An arginine on one helix of the target, a DUF86 domain-containing protein from Coriobacteriia, met three side chains of the starting minibinder at once: two acids and a phenylalanine. The effects on binding described here, like the structures, were computed and never measured.

Target sequence: MRRERQVPENARAFIIQKVIRNAELINRRIEENYITKDSYARSTDYQGLLTMPMLRICELVSEYTIVFEGIDPEYPWRDVAKMRSKIAHPYGGFDFDFVWEAIQVDLPGLVAVCKRAIC

Starting binder, the first lead: SIEERIERLAEREKELAIELLRLLGLPELLEYVESAGDASPHAALQIGERVFVAYVYIDDNADDLPWSDEADAIYDRLFDTLQAFFDALEAAQ

Predicted complex (target, then binder):
Amino acid sequence: MRRERQVPENARAFIIQKVIRNAELINRRIEENYITKDSYARSTDYQGLLTMPMLRICELVSEYTIVFEGIDPEYPWRDVAKMRSKIAHPYGGFDFDFVWEAIQVDLPGLVAVCKRAIC
Amino acid sequence: SIEERIERLAEREKELAIELLRLLGLPELLEYVESAGDASPHAALQIGERVFVAYVYIDDNADDLPWSDEADAIYDRLFDTLQAFFDALEAAQ
Repeated sequence: MRRERQVPENARAFIIQKVIRNAELINRRIEENYITKDSYARSTDYQGLLTMPMLRICELVSEYTIVFEGIDPEYPWRDVAKMRSKIAHPYGGFDFDFVWEAIQVDLPGLVAVCKRAIC
Repeated sequence: SIEERIERLAEREKELAIELLRLLGLPELLEYVESAGDASPHAALQIGERVFVAYVYIDDNADDLPWSDEADAIYDRLFDTLQAFFDALEAAQ
């Protein structure tokens, strides 16, 4: 059974930066490929390009929840962590519509909080 | 190459997930992961997706599962392998 990981301060910044880098990757891929809600819904390639970095973000927050709560305890980090199970369904694969909504609605605020913490 | 590393990591995490799912008595997820990934140019991604689904279920339901020292060790290796797999996918994209 996995237990909560303890993180040295220099690794803390690296973990936060990895969330930011994956969010920047999502945004860059949307811009470079002109991805819209409709083209994303019709393309398994675009779905993969955006879903994998979004899952990475959710897993990082889930693994290191204490680190992220230390940034801003009022931000809903546990809701971000819970997204991984809302995206990845047993026997159903990925919920790509939920991923798109999370990117549009939740990701900008998450990035903003993380960026303030490393400046 | 990064593509060969992605393929090796996908196969390794599949093996680890299968071992863990057998020990924990999760035969539907075991079948789901076992069927992942053959004969496709995107096989590594399908493997990674299905293993991640099983991993999330195990993590979310951990208190109700029959853990042993062996299962704990395999879970830790699976977690590390999944992290490496995601890192390799990021590096390739």

## Round 1: F86E

The binder's Phe86, on helix 4, rested against that arginine, the target's Arg56, and nearby Met52. F86E was predicted to be deleterious and was dropped. No reliable pose emerged, probably because a carboxylate could not replace the ring's nonpolar packing.

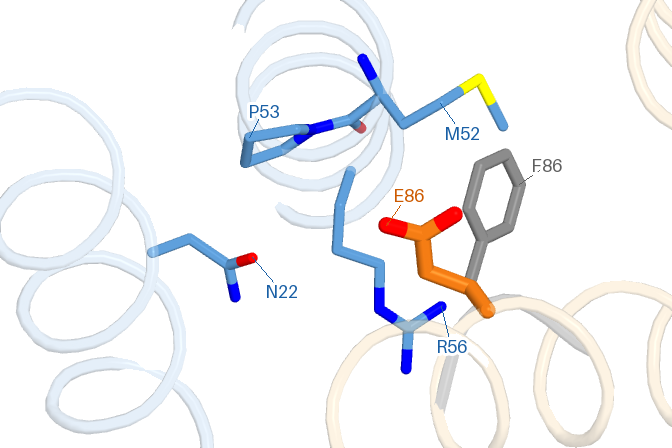
F86E overlaid on the earlier pose, old side chain gray and new orange, with target Met52 and Arg56 in blue. Each close-up shows one of several predicted models, with close polar atoms joined by dashes; some don't hold up in repeat predictions, and the text doesn't count them.

## Round 2: E28D/E90R

E28D/E90R shortened the binder's Glu28, which touched target Tyr91, and reversed the charge of its Glu90, which bonded to target Asn22 and Arg56. The predicted effect was negative. The variant could not be placed confidently; repulsion from Arg56 was plausible, but the edits came together.

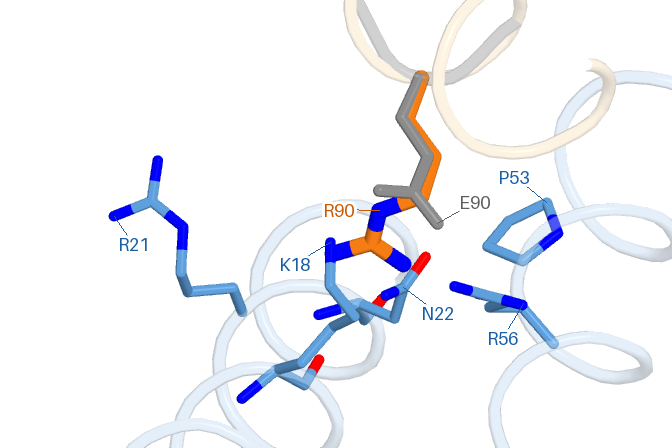
E90R overlaid on the earlier pose, near target Arg21, Asn22 and Arg56.

## Round 3: V53S

On binder helix 3, V53S replaced a valine lying against target Ala88 and Pro90. This was expected to enhance affinity greatly, and the variant became the current lead. Ser53 hydrogen-bonded to the Ala88 backbone, while binder Leu29 reached target Pro90 and binder Asp60 bonded to target Ser85. A small hydroxyl side chain may have suited the loop's polar backbone better than a branched hydrocarbon.

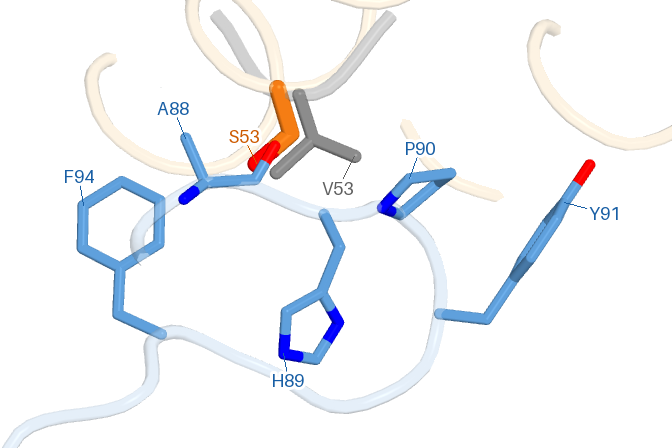
V53S beside target Ala88, His89 and Pro90.

## Round 4: F86D

F86D put a short acid in place of the ring covering target Met52 and Arg56. It was predicted to be strongly deleterious. As with glutamate, no trustworthy pose resulted, suggesting that this position needed hydrophobic bulk despite the nearby positive charge.

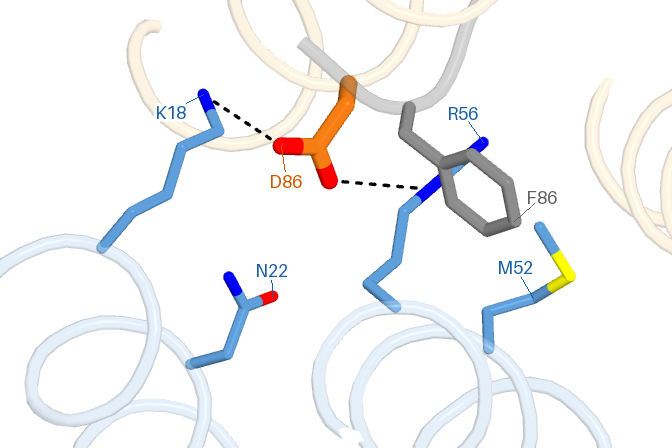
F86D with target Met52 and Arg56.

## Round 5: Y32F/G48F

Y32F/G48F removed the hydroxyl from binder Tyr32, which leaned on target Tyr91, and added a ring at binder Gly48, which had no stable contact. The predicted effect was positive, and both edits joined V53S in the current lead. Phe32 touched target Pro90 and Tyr91, and Phe48 spanned target Met52, Leu55 and Phe94. Burying more nonpolar surface likely helped, though this round could not divide the credit.

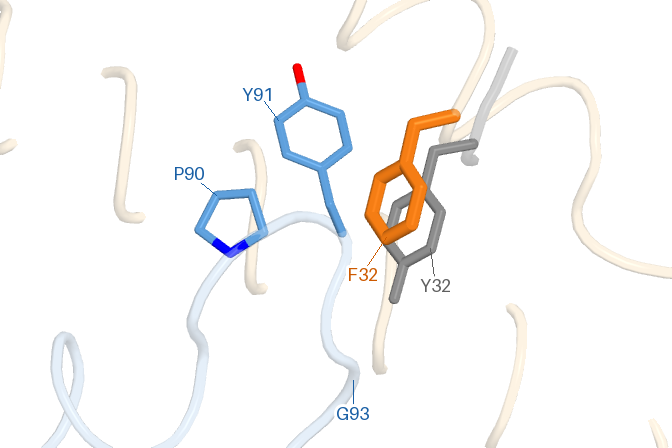
Y32F beside target Pro90 and Tyr91.

## Round 6: E90R

E90R, now alone, replaced a glutamate paired with target Arg56. It was expected to reduce affinity sharply. Binder Arg90 sat near target Arg21 and the pose shifted, consistent with trading an attraction for a repulsion.

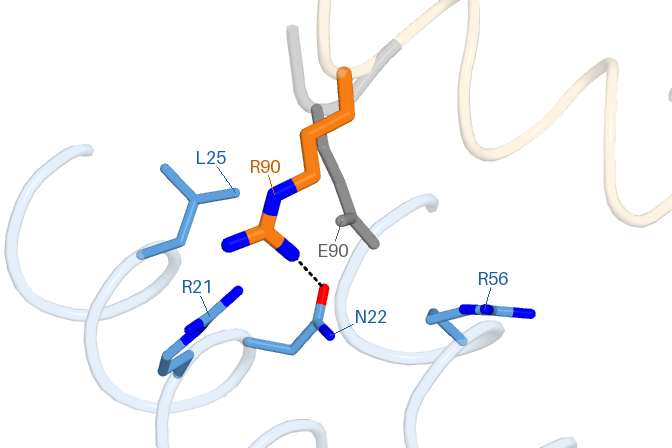
E90R among target Arg21, Asn22 and Arg56.

## Round 7: F86W

F86W enlarged the binder ring that lay on target Met52, Leu55 and Arg56. The edit was predicted to be neutral and was not kept. Tryptophan retained those partners, reached target Glu59 and hydrogen-bonded to the Met52 backbone. Apparently phenylalanine already supplied the packing that mattered.

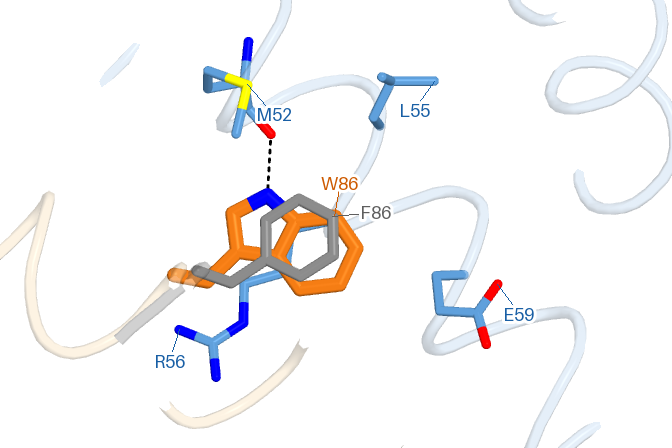
F86W against target Met52, Leu55, Arg56 and Glu59.

## Round 8: E28Y

Binder Glu28, on helix 2, only grazed target Tyr91, and E28Y made it aromatic. The predicted effect was negative. Tyr28 did settle against Tyr91, but the binder's Phe48, Phe52 and Asp60 lost target Leu55, Phe94 and Ser85, respectively. Those losses may have outweighed the gain.

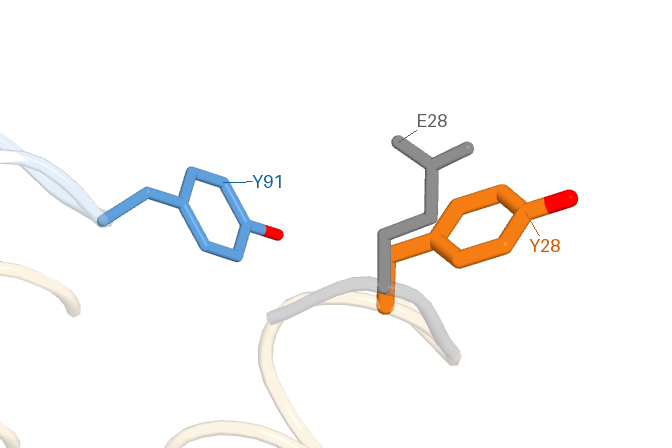
E28Y next to target Tyr91.

## Round 9: D76E

D76E lengthened a helix 4 acid that formed a salt bridge with target Arg3. Affinity was expected to stay about the same, and the current lead stood. Glu76 paired with target Arg5 instead, seemingly an even exchange.

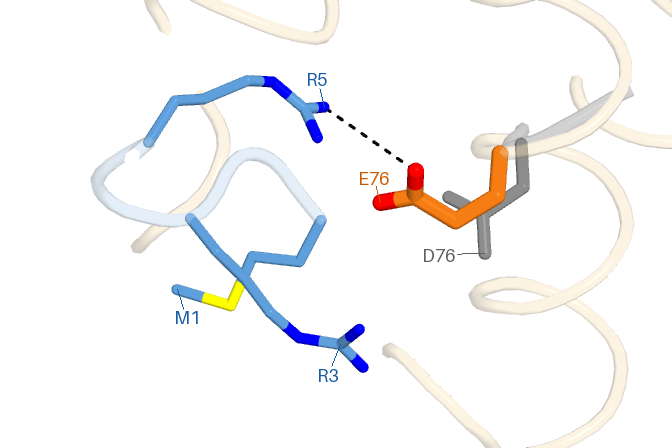
D76E with target Met1, Arg3 and Arg5.

## Round 10: D87P

D87P placed proline in helix 4, where binder Asp87 paired with target Arg56. This was predicted to be deleterious. Pro87 made no lasting contact, and binder Glu90 also lost its bridge to Arg56. Besides removing a charge, proline may have strained the helix, since it lacks a backbone amide hydrogen.

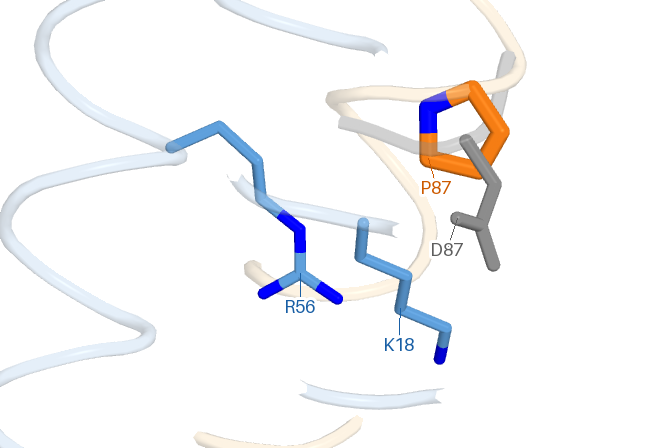
D87P near target Lys18 and Arg56.

## Round 11: Y75A

Binder Tyr75, on helix 4, lay against target Met1 and Arg2 until Y75A cut it to a methyl group. The edit was expected to reduce affinity. Alanine scarcely reached Met1, so the ring had probably supported the target's amino terminus.

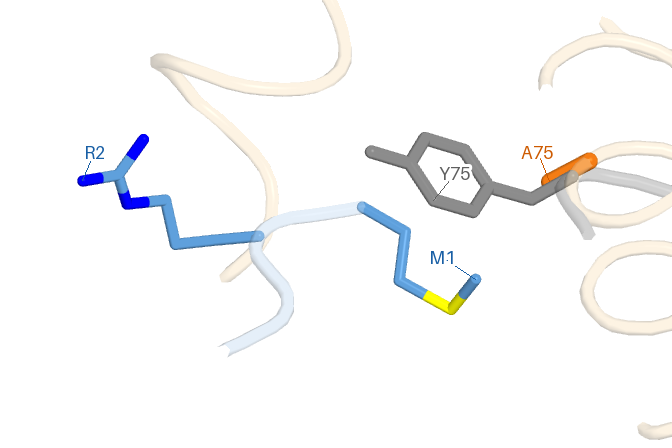
Y75A beside target Met1 and Arg2.

## Round 12: D59Q/E90Q

D59Q/E90Q neutralized two binder acids: Asp59 on helix 3, bridging target Arg2 and Arg84, and Glu90, paired with target Arg56. The predicted effect was strongly negative. The glutamines hydrogen-bonded to Arg84 and Arg56, and the pose moved. Neutral amides seemed poor substitutes for charges, although neither edit was isolated.

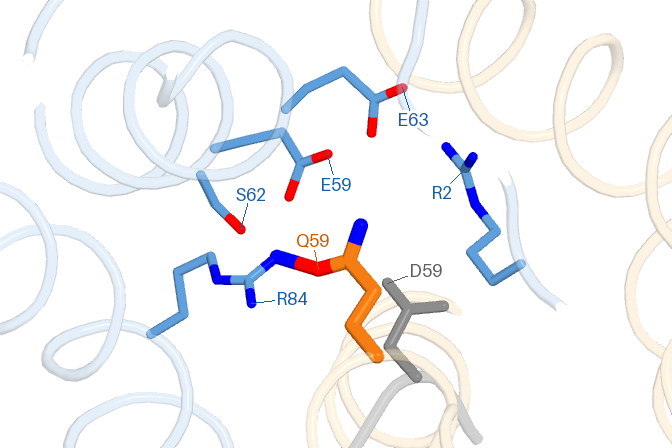
D59Q with target Arg2 and Arg84.

## Round 13: F52N/Y55R

F52N/Y55R removed two rings from binder helix 3. Phe52 had touched target Leu55, Glu59, Ala88 and Phe94, and Tyr55 had hydrogen-bonded to target Arg2 and Glu59. Together the edits were predicted to be highly deleterious. Both new side chains bonded to Glu59, but binder Arg55 approached target Arg84. Lost packing, repulsion or both could have been responsible.

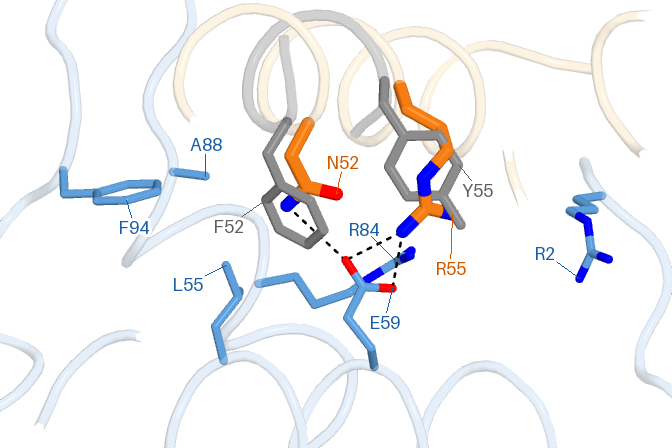
F52N/Y55R among target Leu55, Glu59, Arg84 and Phe94.

## Round 14: D59L/Q83K

D59L/Q83K replaced the acid bridging target Arg2 and Arg84, along with a helix 4 glutamine hydrogen-bonded to target Arg56. The pair was expected to reduce affinity greatly. No dependable pose was found. Both edits made the binder more positive opposite arginines, a likely mismatch.

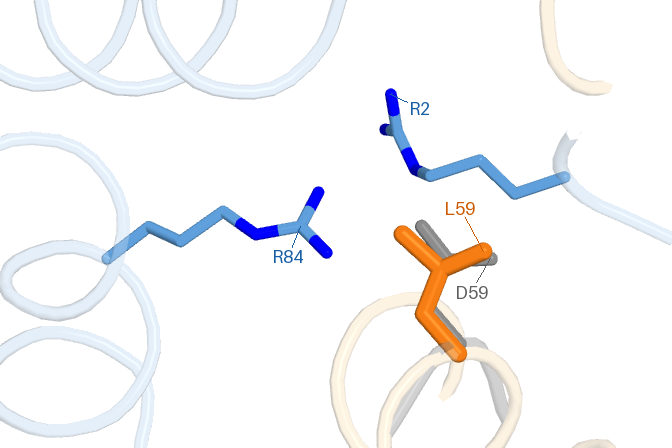
D59L overlaid on the earlier pose, by target Arg2 and Arg84.

## Round 15: Q93M

Q93M changed the binder's terminal residue, which touched target Leu25 and Arg29. The predicted effect was negligible, and glutamine stayed. Methionine kept only Arg29, suggesting that the Leu25 contact mattered little.

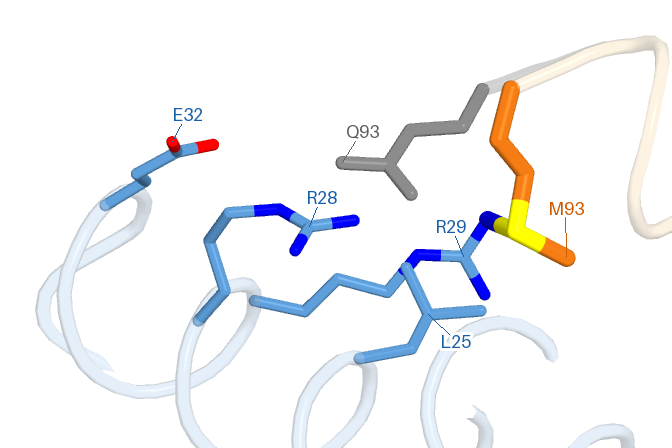
Q93M near target Leu25 and Arg29.

## Round 16: F52H/Q93W

F52H/Q93W altered binder Phe52, against target Leu55, Glu59, Ala88 and Phe94, and binder Gln93, against target Leu25 and Arg29. The combination was predicted to be strongly deleterious. His52 hydrogen-bonded to Glu59 but lost Ala88 and Phe94, while Trp93 spread its contacts as far as target Met52. As in round 13, a polar residue at 52 was a suspect, but it never came alone.

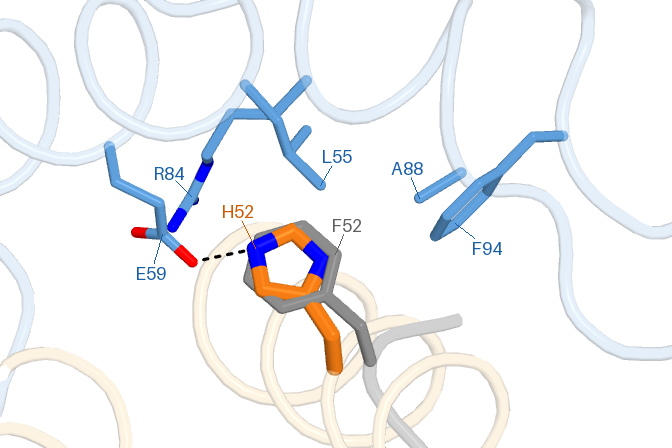
F52H among target Leu55, Glu59, Ala88 and Phe94.

## Round 17: F32Y/E49D

F32Y/E49D restored the hydroxyl on the ring touching target Pro90 and Tyr91, and shortened binder Glu49, which lay on target Phe94. The predicted effect was negative. Tyr32 hydrogen-bonded to the Tyr91 backbone but left Pro90, while Asp49 still met Phe94. Poorer packing on this loop, from either edit, was a possible cause.

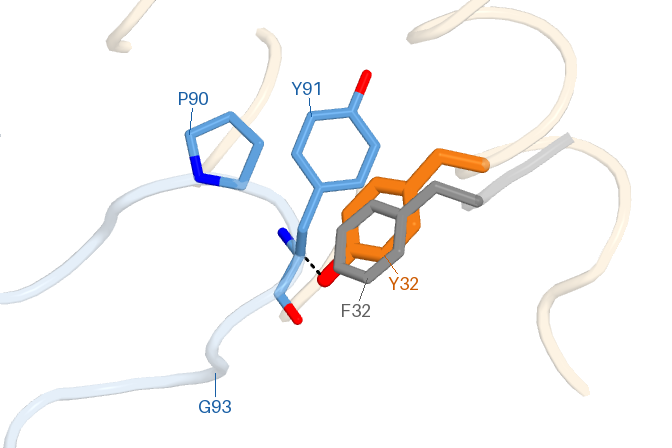
F32Y beside target Pro90 and Tyr91.

## Round 18: F79R

F79R put a charge on helix 4 where a ring had rested on target Arg5 and Glu63. It was predicted to be neutral and was not adopted. Arg79 formed a salt bridge with Glu63 but sat close to Arg5, so attraction and repulsion may have cancelled.

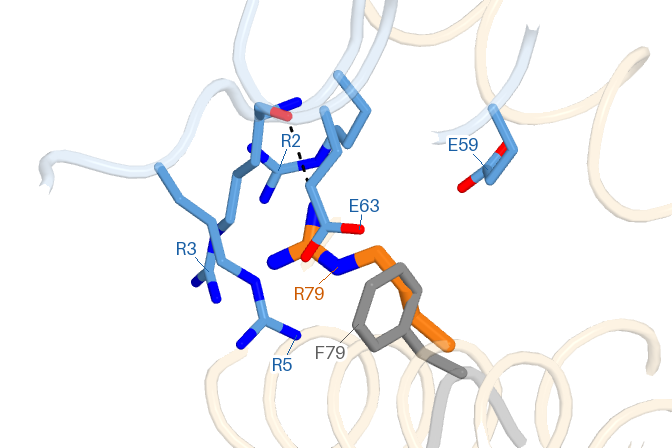
F79R with target Arg3, Arg5 and Glu63.

## Round 19: F48G

F48G removed the binder ring spanning target Met52, Leu55 and Phe94. This was expected to reduce affinity. Glycine held none of those contacts, and binder Phe85 also lost Met52. Because binder Phe32 remained, the comparison indicated that Phe48 contributed in its own right, probably by covering this hydrophobic patch.

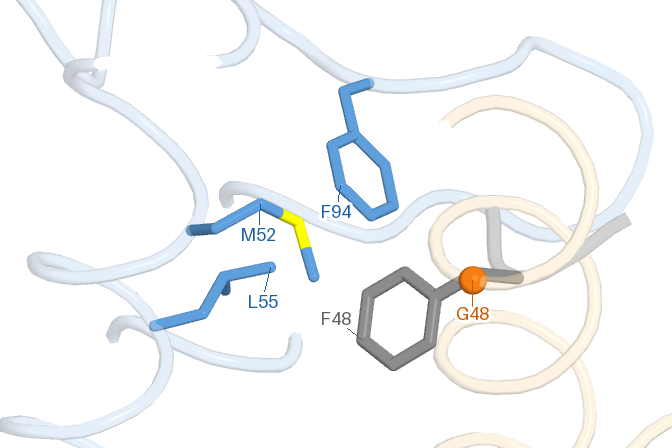
F48G facing target Met52, Leu55 and Phe94.

## What the predictions favored

The best design came from round 5 and carried Y32F/G48F/V53S, together expected to enhance affinity greatly over the start.

Final binder: SIEERIERLAEREKELAIELLRLLGLPELLEFVESAGDASPHAALQIFERVFSAYVYIDDNADDLPWSDEADAIYDRLFDTLQAFFDALEAAQ

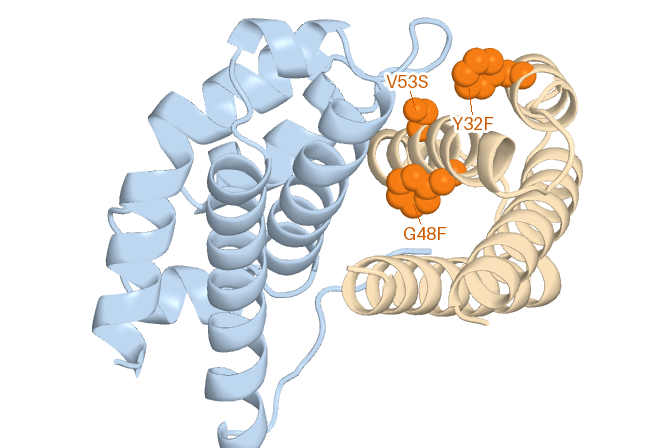
The final complex, target pale blue and binder pale orange, with the Y32F/G48F/V53S side chains as orange spheres.

The predictions favored an aromatic center over the target's Met52, Leu55 and Phe94. On the binder, that meant phenylalanine at 48, phenylalanine or tryptophan at 86, and probably phenylalanine at 52. Beside the target loop from Ala88 to Tyr91, they preferred serine to valine at binder position 53, although its hydrogen bond was not among the final design's contacts. Support for binder Phe32 came only from paired edits.

Around that center, they favored binder acids facing target arginines: Asp87 and Glu90 for Arg56, and probably Asp59 for Arg2 and Arg84. They also favored keeping binder Tyr75 against the target's amino terminus, while binder positions 76, 79 and 93 each tolerated a substitution. They argued against acids at binder position 86, proline at 87, arginine at 90, tyrosine at 28, and stripping the rings from 48 or 75. An added contact alone was no guarantee of better predicted binding.